User: What surface does this nanobody cover on putative thioredoxin 2 from Streptomyces coelicolor?

Target: MTSTVELTKENFDQTVTDNEFVLIDFWAEWCGPCKQFGPVYEKAAEANPDLVFGKVDTEAQPELAQAFGISSIPTLMIVREQVAVFAQPGALPEAALTDVIGQARKLDMDEVRKAVAEQQAQAGQNGQEGQEGQ

Starting nanobody: QVQLVETGGGSVQAGDSLTLSCAASERIDSFLAMGWYRQVPGKEREPVAALIIKLVFTNYADSVEGRFTISRDNAKNTMYLRMSSLKPEDTAVYYCAAGRPGSDSLVYDYWGQGTQVTVSS

Predicted starting complex, target first:
């Protein structure tokens, strides 16, 4: 029994809509570092039952991997309230993963959304049209 | 069958901007992801930019990051690619693509017919 959830293109939308804090481990069976990271990720899932620990098998879900722009594995992503707040390639040791989760928990999401909106406004100053939901 | 139609291509000079539009025949908020691809004759189609419909998340190819911006307008069922600081290397046919949750496809399910962008030095 694992505490992690397989994410697929069939259940992805529901998972991120229903849950305010989702981690995603992008992995593949052929990937040695992914298999070393897997136990670390599973342990973190058991220690944090309030969070959703998802896994995307990039061999089985190439469209998801491509849409996320995954170019190396493992890659860890954290999504809080539908905002991607962390993305980093590479296997993390346990202490680093614990630290990243702790930092993600402390985020003030009102400030994060404000910063995202400011970044989008700056990127669009050169004749911008069609920012989120225009 | 979903139809995707690109518009906004054309011929411009290096340093110019263009905005491409991709109009969908149904609501785009039902898709999982949408993206822009481009193809130069004799080469394989390559990704340019993508977004995940349910997230605040976009990604870009290294060659266009900082110059191109992908966006969407759900009310108009349209995705956009704003291309700034265009270079001759950006000359290609640009395609929009979309994928659905639960599809059997290993790639995006729907593709437009493409729009030509030509950038002269």
């Amino acid at each position: 029994m694992t505490s992690t959830v397989e994410l697929t293109k069939e259940n992805f939308d529901q998972t991120v809509t229903d849950n305010e804090f989702v981690l995603i481990d992008f992995w593949a069976e052929w990937c040695g570092p992914c298999k070393q990271f897997g136990p670390v990720y599973e342990k973190a899932a058991e220690a944090n039952p309030d969070l959703v620990f998802g896994k995307v098998d990039t061999e089985a879900q190439p469209e998801l991997a491509q849409a996320f722009g995954i170019s190396s594995i493992p890659t860890l992503m954290i999504v809080r309230e539908q905002v991607a707040v962390f993305a980093q390639p590479g296997a993390l040791p346990e202490a680093a993963l614990t630290d990243v989760i702790g930092q993600a928990r402390k985020l003030d999401m009102d400030e994060v959304r404000k910063a995202v909106a400011e970044q989008q406004a700056q990127a669009g100053q050169n004749g911008q049209e069609g920012q989120e939901g225009q | 069958q979903v139809q995707l139609v690109e518009t906004g291509g054309g011929s411009v000079q290096a340093g110019d901007s263009l905005t491409l539009s991709c109009a969908a025949s149904e609501r785009i908020d039902s898709f999982l992801a949408m993206g822009w691809y481009r193809q130069v004759p004799g080469k394989e189609r390559e990704p340019v930019a993508a977004l995940i419909i349910k997230l605040v998340f976009t990604n870009y190819a290294d060659s266009v990051e900082g110059r191109f911006t992908i966006s969407r307008d759900n009310a108009k069922n349209t995705m956009y690619l704003r291309m700034s600081s265009l270079k001759p290397e950006d000359t290609a046919v640009y395609y929009c693509a979309a994928g659905r949750p639960g599809s059997d496809s290993l790639v995006y399910d729907y593709w437009g017919q493409g729009t030509q962008v030509t950038v002269s030095s």

Expert: It covers a largely hydrophobic patch formed by the target's helical residues Phe12, Val16, Leu64, Ala67 and Phe68 and strand residues Met77, Val79 and Ala84, with charged Lys9, Asp13 and Glu63 nearby. Numbering is sequential along each chain, not by an antibody scheme. All structures and binding changes here are computed, and none is confirmed by measurement.

User: What does N59K/S103R do to the nanobody?

Expert: Asn59 in CDR2 hydrogen-bonds to the backbone of target Ala67, while Ser103 in CDR3 bonds through its own backbone to target Lys9. Predicted binding is weaker, so the starting design remains the incumbent. Arg103 keeps the Lys9 bond, but Lys59 merely rests against target Gly69, and the nanobody shifts. Losing the Ala67 bond may matter, though this mutant cannot separate the two mutations.

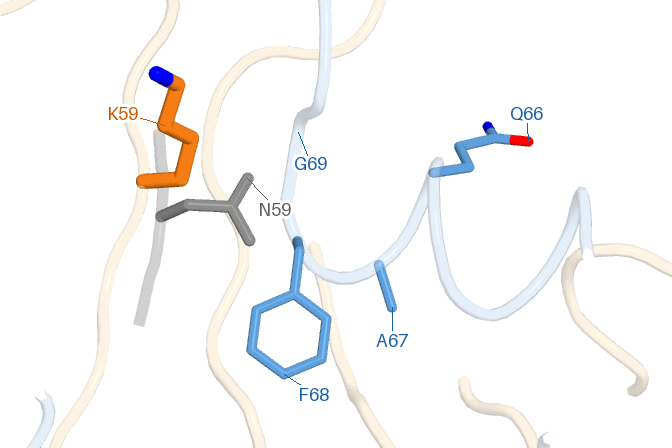
N59K is shown with the old side chain gray, the new one orange, and target Gln66, Ala67, Phe68 and Gly69 blue. Dashes in these pictures mark polar contacts in a single prediction; only those that persist from model to model count as bonds in the text.

User: And V107I in CDR3?

Expert: Val107 only grazes target Glu63. The mutant is inferior by the score and is dropped. Ile107 lies against Glu63, while binder Ile52 loses contact with target Phe12, so the extra bulk may disturb the fit elsewhere.

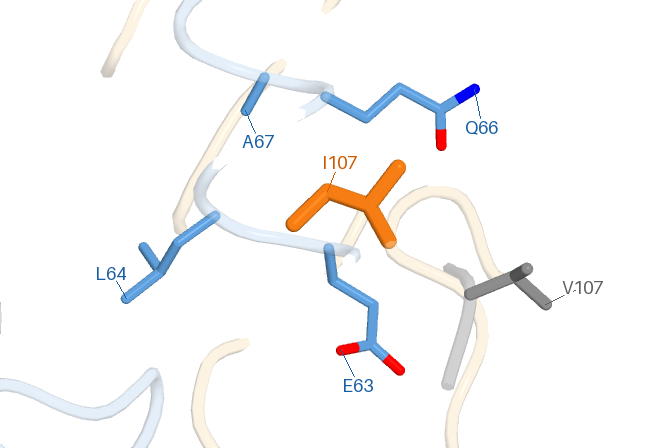
V107I is shown beside target Glu63, Leu64, Gln66 and Ala67.

User: How does L55K fare?

Expert: Leu55 in CDR2 nestles among target Phe12, Val16, Phe68, Val79 and Gln82. The mutation is predicted to be very harmful, and leucine stays. The mutant has no reliable modelled placement, probably because burying a charge among these mostly nonpolar residues is costly.

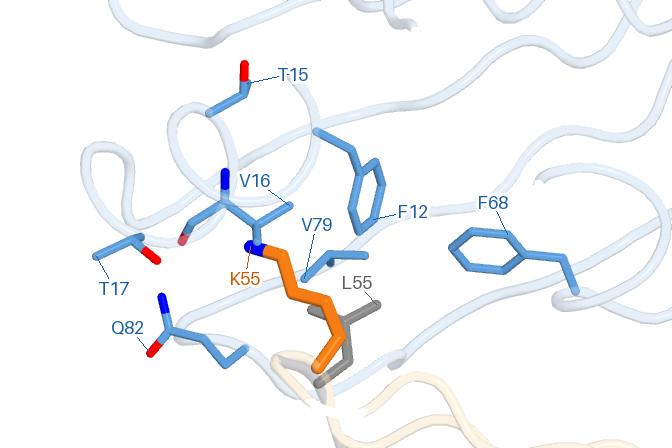
L55K is overlaid on the incumbent's pose, among target Phe12, Val16, Phe68, Val79 and Gln82.

User: What about I52Y in the same loop?

Expert: Ile52 touches target Phe12, Ala67 and Phe68. Tyrosine is expected to reduce affinity sharply and is not kept. No dependable binding arrangement emerges, which suggests that the space cannot take a large ring with a polar tip.

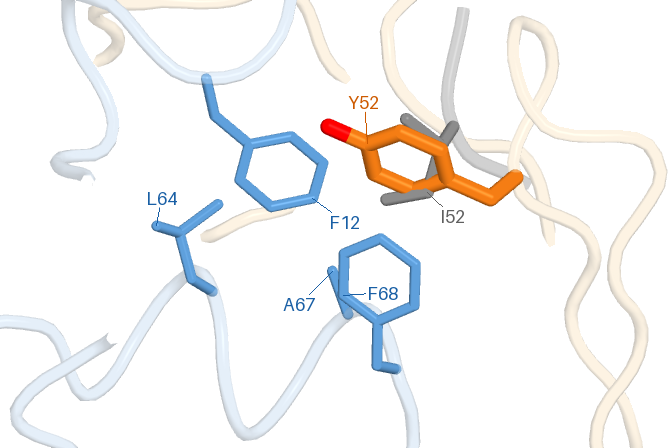
I52Y appears with target Phe12, Leu64, Ala67 and Phe68.

User: What happens with F57Y?

Expert: Phe57 in CDR2 lies against target Phe68, Met77 and Ala84. The modelled interface improves, and this mutant becomes the incumbent. Tyr57 preserves that packing and adds a hydrogen bond to the Phe68 backbone, as does binder Asn59. The hydroxyl likely supplies a polar anchor without displacing the ring.

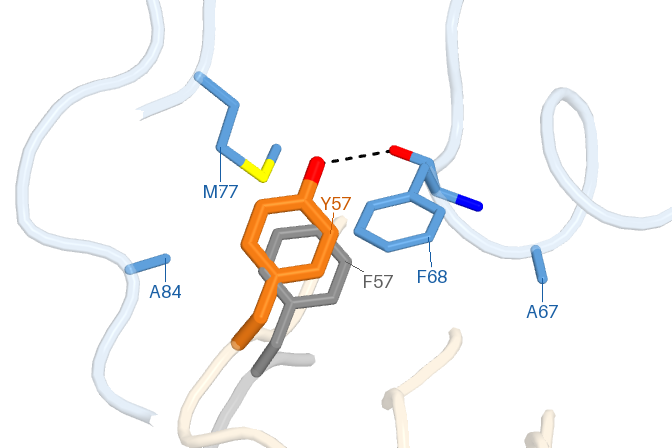
F57Y is shown against target Ala67, Phe68, Met77 and Ala84.

User: And L106G?

Expert: In the incumbent, Leu106 of CDR3 just brushes target Glu63. Predicted binding is stronger with glycine, which is carried forward. Gly106 makes only marginal contact with target Lys9 and Glu63, so the contacts do not explain the gain. Perhaps the loop settles more easily.

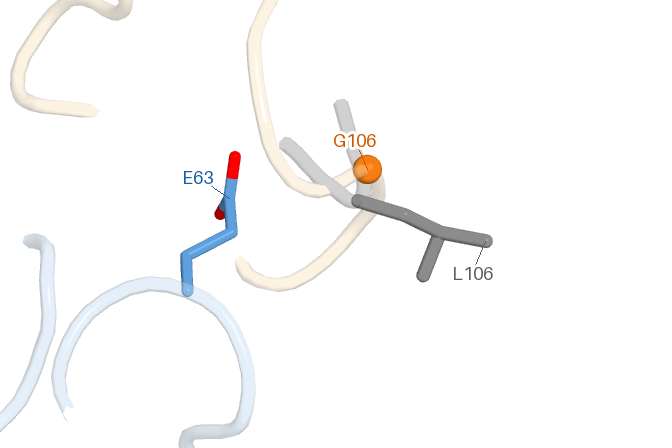
L106G is shown near target Glu63.

User: What does T58L do?

Expert: Thr58 in CDR2 has no persistent contact with the target. The modelled interface deteriorates greatly, so threonine stays. The mutant cannot be placed with confidence, and no lost contact of Thr58 accounts for that. A larger side chain might disturb its binding neighbours.

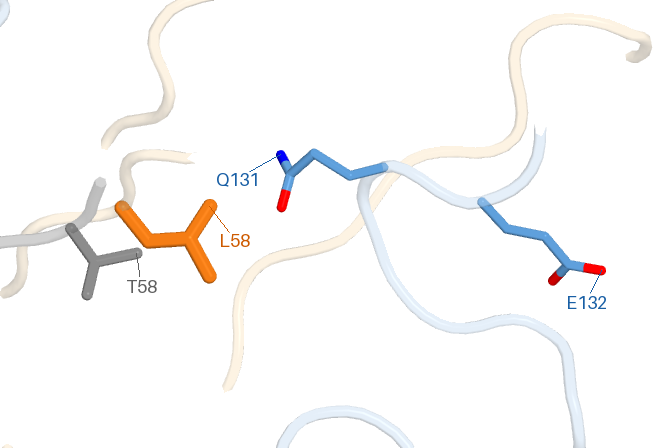
T58L is drawn with target Gln131 and Glu132.

User: How about L55A/G102R?

Expert: Leu55 fills the hollow around target Phe12, Val16, Phe68 and Val79, while Gly102 in CDR3 skims target Lys9 and Glu10. Predicted binding is much weaker, and neither mutation is kept. Ala55 packs only against Val79, and Arg102 remains peripheral. The nanobody shifts, and its Val56 loses backbone hydrogen bonds to target Gln82 and Ala84. A new backbone bond from Ala55 to Ala84 and a salt bridge from binder Lys54 to target Asp13 do not compensate. An underfilled hollow is a plausible cause, but L55A is not tested alone.

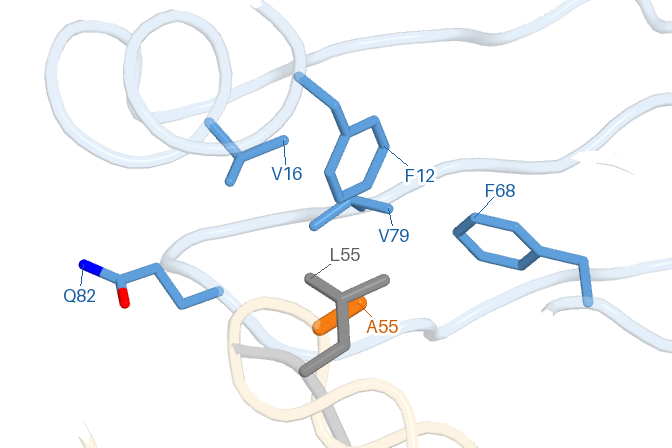
L55A is shown among target Phe12, Val16, Phe68, Val79 and Gln82.

User: What comes of K54Y?

Expert: Lys54 in CDR2 rests on target Asp13. The mutant is far inferior by the score and is set aside. Tyr54 still touches Asp13 and also reaches target Thr17. A positive charge near the aspartate may be worth more than added contact.

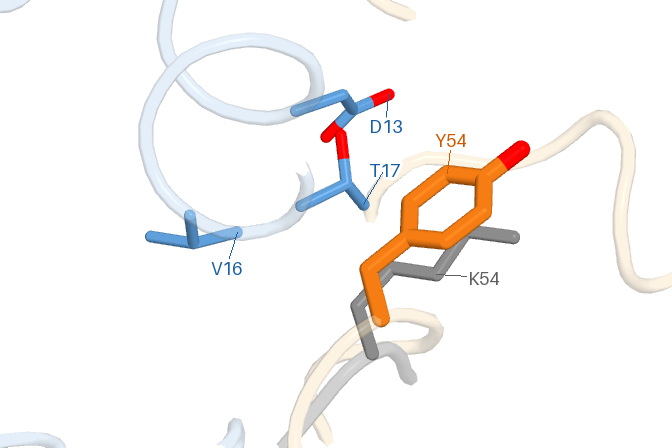
K54Y appears beside target Asp13, Val16 and Thr17.

User: And N59F?

Expert: Asn59 now hydrogen-bonds to the backbone of target Ala67 and Phe68, and touches Phe68 and Gly69. The mutation is expected to reduce affinity greatly, so asparagine stays. Phe59 retains only the Gly69 contact. Like the earlier lysine, it loses the backbone bonding, suggesting that a compact amide suits this spot.

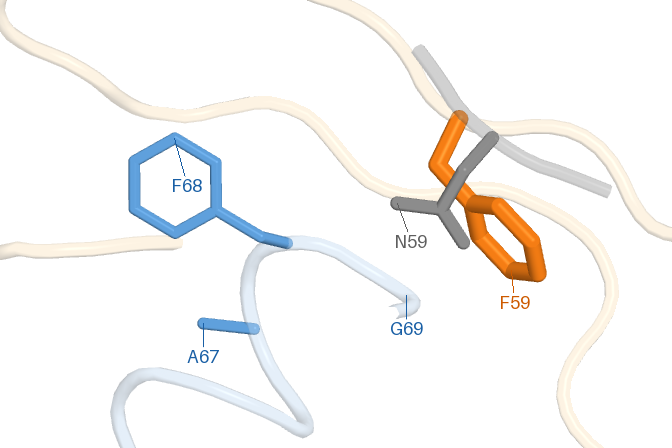
N59F is shown with target Ala67, Phe68 and Gly69.

User: What does Y57F do to the current incumbent?

Expert: Tyr57 bonds to the backbone of target Phe68 and sits against Phe68, Met77 and Ala84. The reversal is predicted to be harmful, and tyrosine is retained. Phe57 keeps the packing, but both it and binder Asn59 lack the Phe68 bond, supporting the inference that the hydroxyl matters.

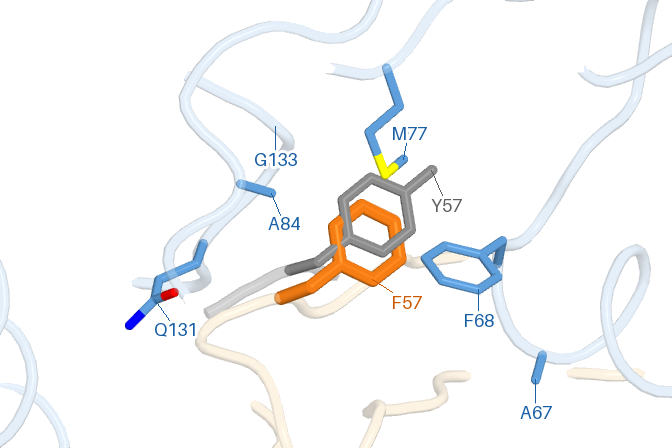
Y57F is drawn with target residues including Ala67, Phe68, Met77 and Ala84.

User: How does T58A fare?

Expert: Thr58 has no regular partner on the target. Predicted binding is essentially unchanged, and the incumbent stands. Ala58 has no partner either. Threonine itself thus seems dispensable, and leucine's trouble may lie in its size or shape.

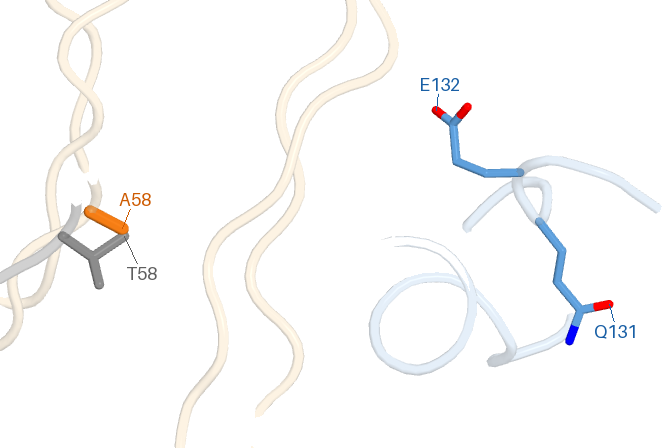
T58A is shown with target Gln131 and Glu132.

User: What about S103T?

Expert: Ser103 uses its backbone to bond with target Lys9. The mutation is predicted to be harmless but no real help, so serine stays. Thr103 makes the same bond, as arginine does, presumably because it depends little on the side chain.

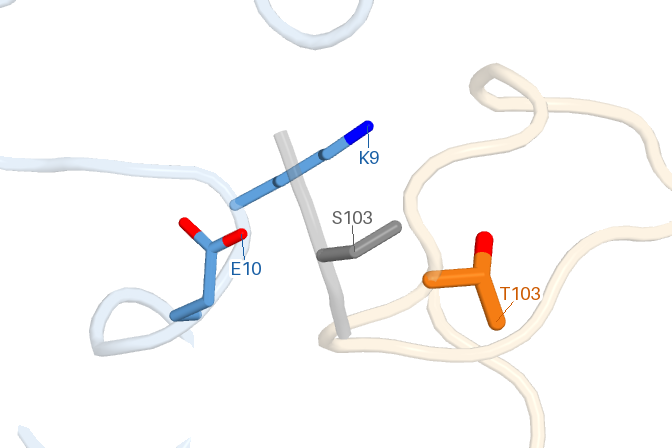
S103T appears near target Lys9 and Glu10.

User: And L55I?

Expert: Leu55 contacts target Phe12, Val16, Phe68, Val79 and Gln82. Isoleucine is expected to enhance affinity and joins the incumbent. Ile55 keeps these partners except Phe12, and binder Leu32 gains contact with target Lys9. Unlike lysine or alanine, isoleucine preserves the nonpolar bulk. Its branching may fit better, though the contacts do not show why.

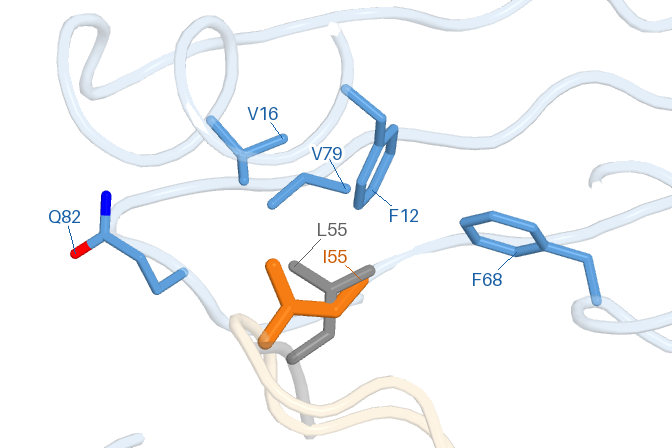
L55I is shown among target Phe12, Val16, Phe68, Val79 and Gln82.

User: What does L32F/A33V do in CDR1?

Expert: Leu32 touches target Lys9, Phe12 and Leu64, while Ala33 scarcely reaches target Ala67. This mutant is superior by the score and becomes the incumbent. Phe32 keeps Phe12 and Leu64 and trades Lys9 for Ala67, which Val33 also presses against. Binder Ile52 loses its Phe12 contact. Fuller nonpolar coverage around Ala67 may explain the gain, but neither mutation can be credited alone.

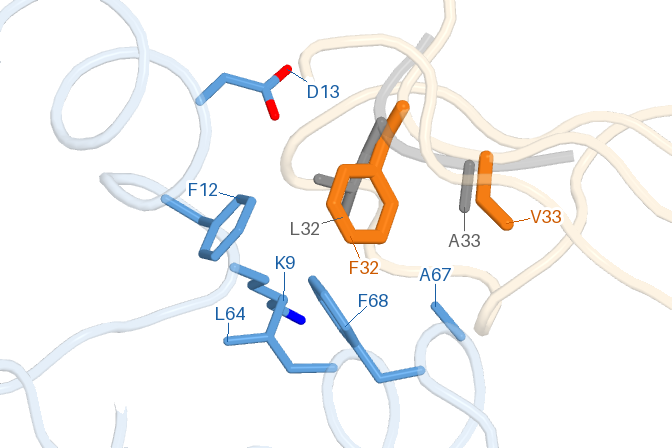
L32F/A33V is shown with target Lys9, Phe12, Asp13, Leu64, Ala67 and Phe68.

User: Which design is best overall?

Expert: The one carrying L32F/A33V/L55I/F57Y/L106G. Its predicted binding is far stronger than the starting design's, and its interface is modelled with confidence.

Sequence: QVQLVETGGGSVQAGDSLTLSCAASERIDSFFVMGWYRQVPGKEREPVAALIIKIVYTNYADSVEGRFTISRDNAKNTMYLRMSSLKPEDTAVYYCAAGRPGSDSGVYDYWGQGTQVTVSS

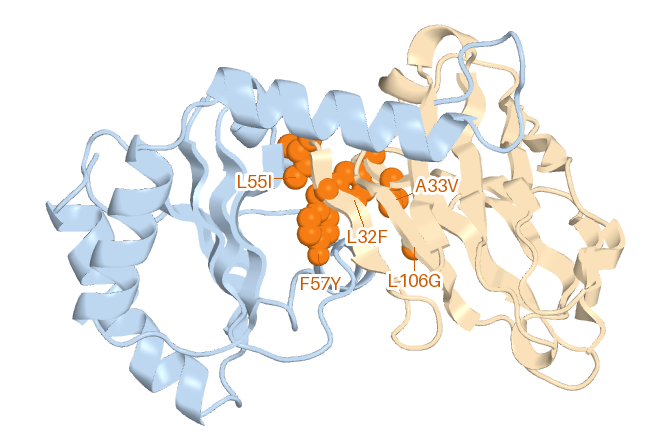
The final complex shows the target in pale blue and the binder in pale orange, with side chains that differ from the start as orange spheres.

User: What does this target want from a binder?

Expert: The predictions favor closely fitted nonpolar side chains supported by hydrogen bonds to the target's backbone, mostly from CDR2. Binder position 55 prefers a substantial aliphatic residue, with isoleucine the best tried, and Ile52 covers target Ala67 and Phe68. The binder's Val56 pairs backbones with target Gln82 and Ala84, its Tyr57 and Asn59 bond to the backbone around Phe68, and its Lys54 places a positive charge beside target Asp13.

Outside CDR2, the predictions favor Phe32 with Val33 over target Ala67, and glycine at binder position 106. Framework Tyr37 bonds to target Gln66, and the CDR3 backbone holds target Lys9. The predictions argue against a charge, and probably a tiny side chain, at binder position 55, as well as tyrosine at 52 or 54, isoleucine at 107, and losing the hydrogen-bonding groups at 57 or 59. They also disfavor leucine at 58, even though that position makes no lasting contact with the target.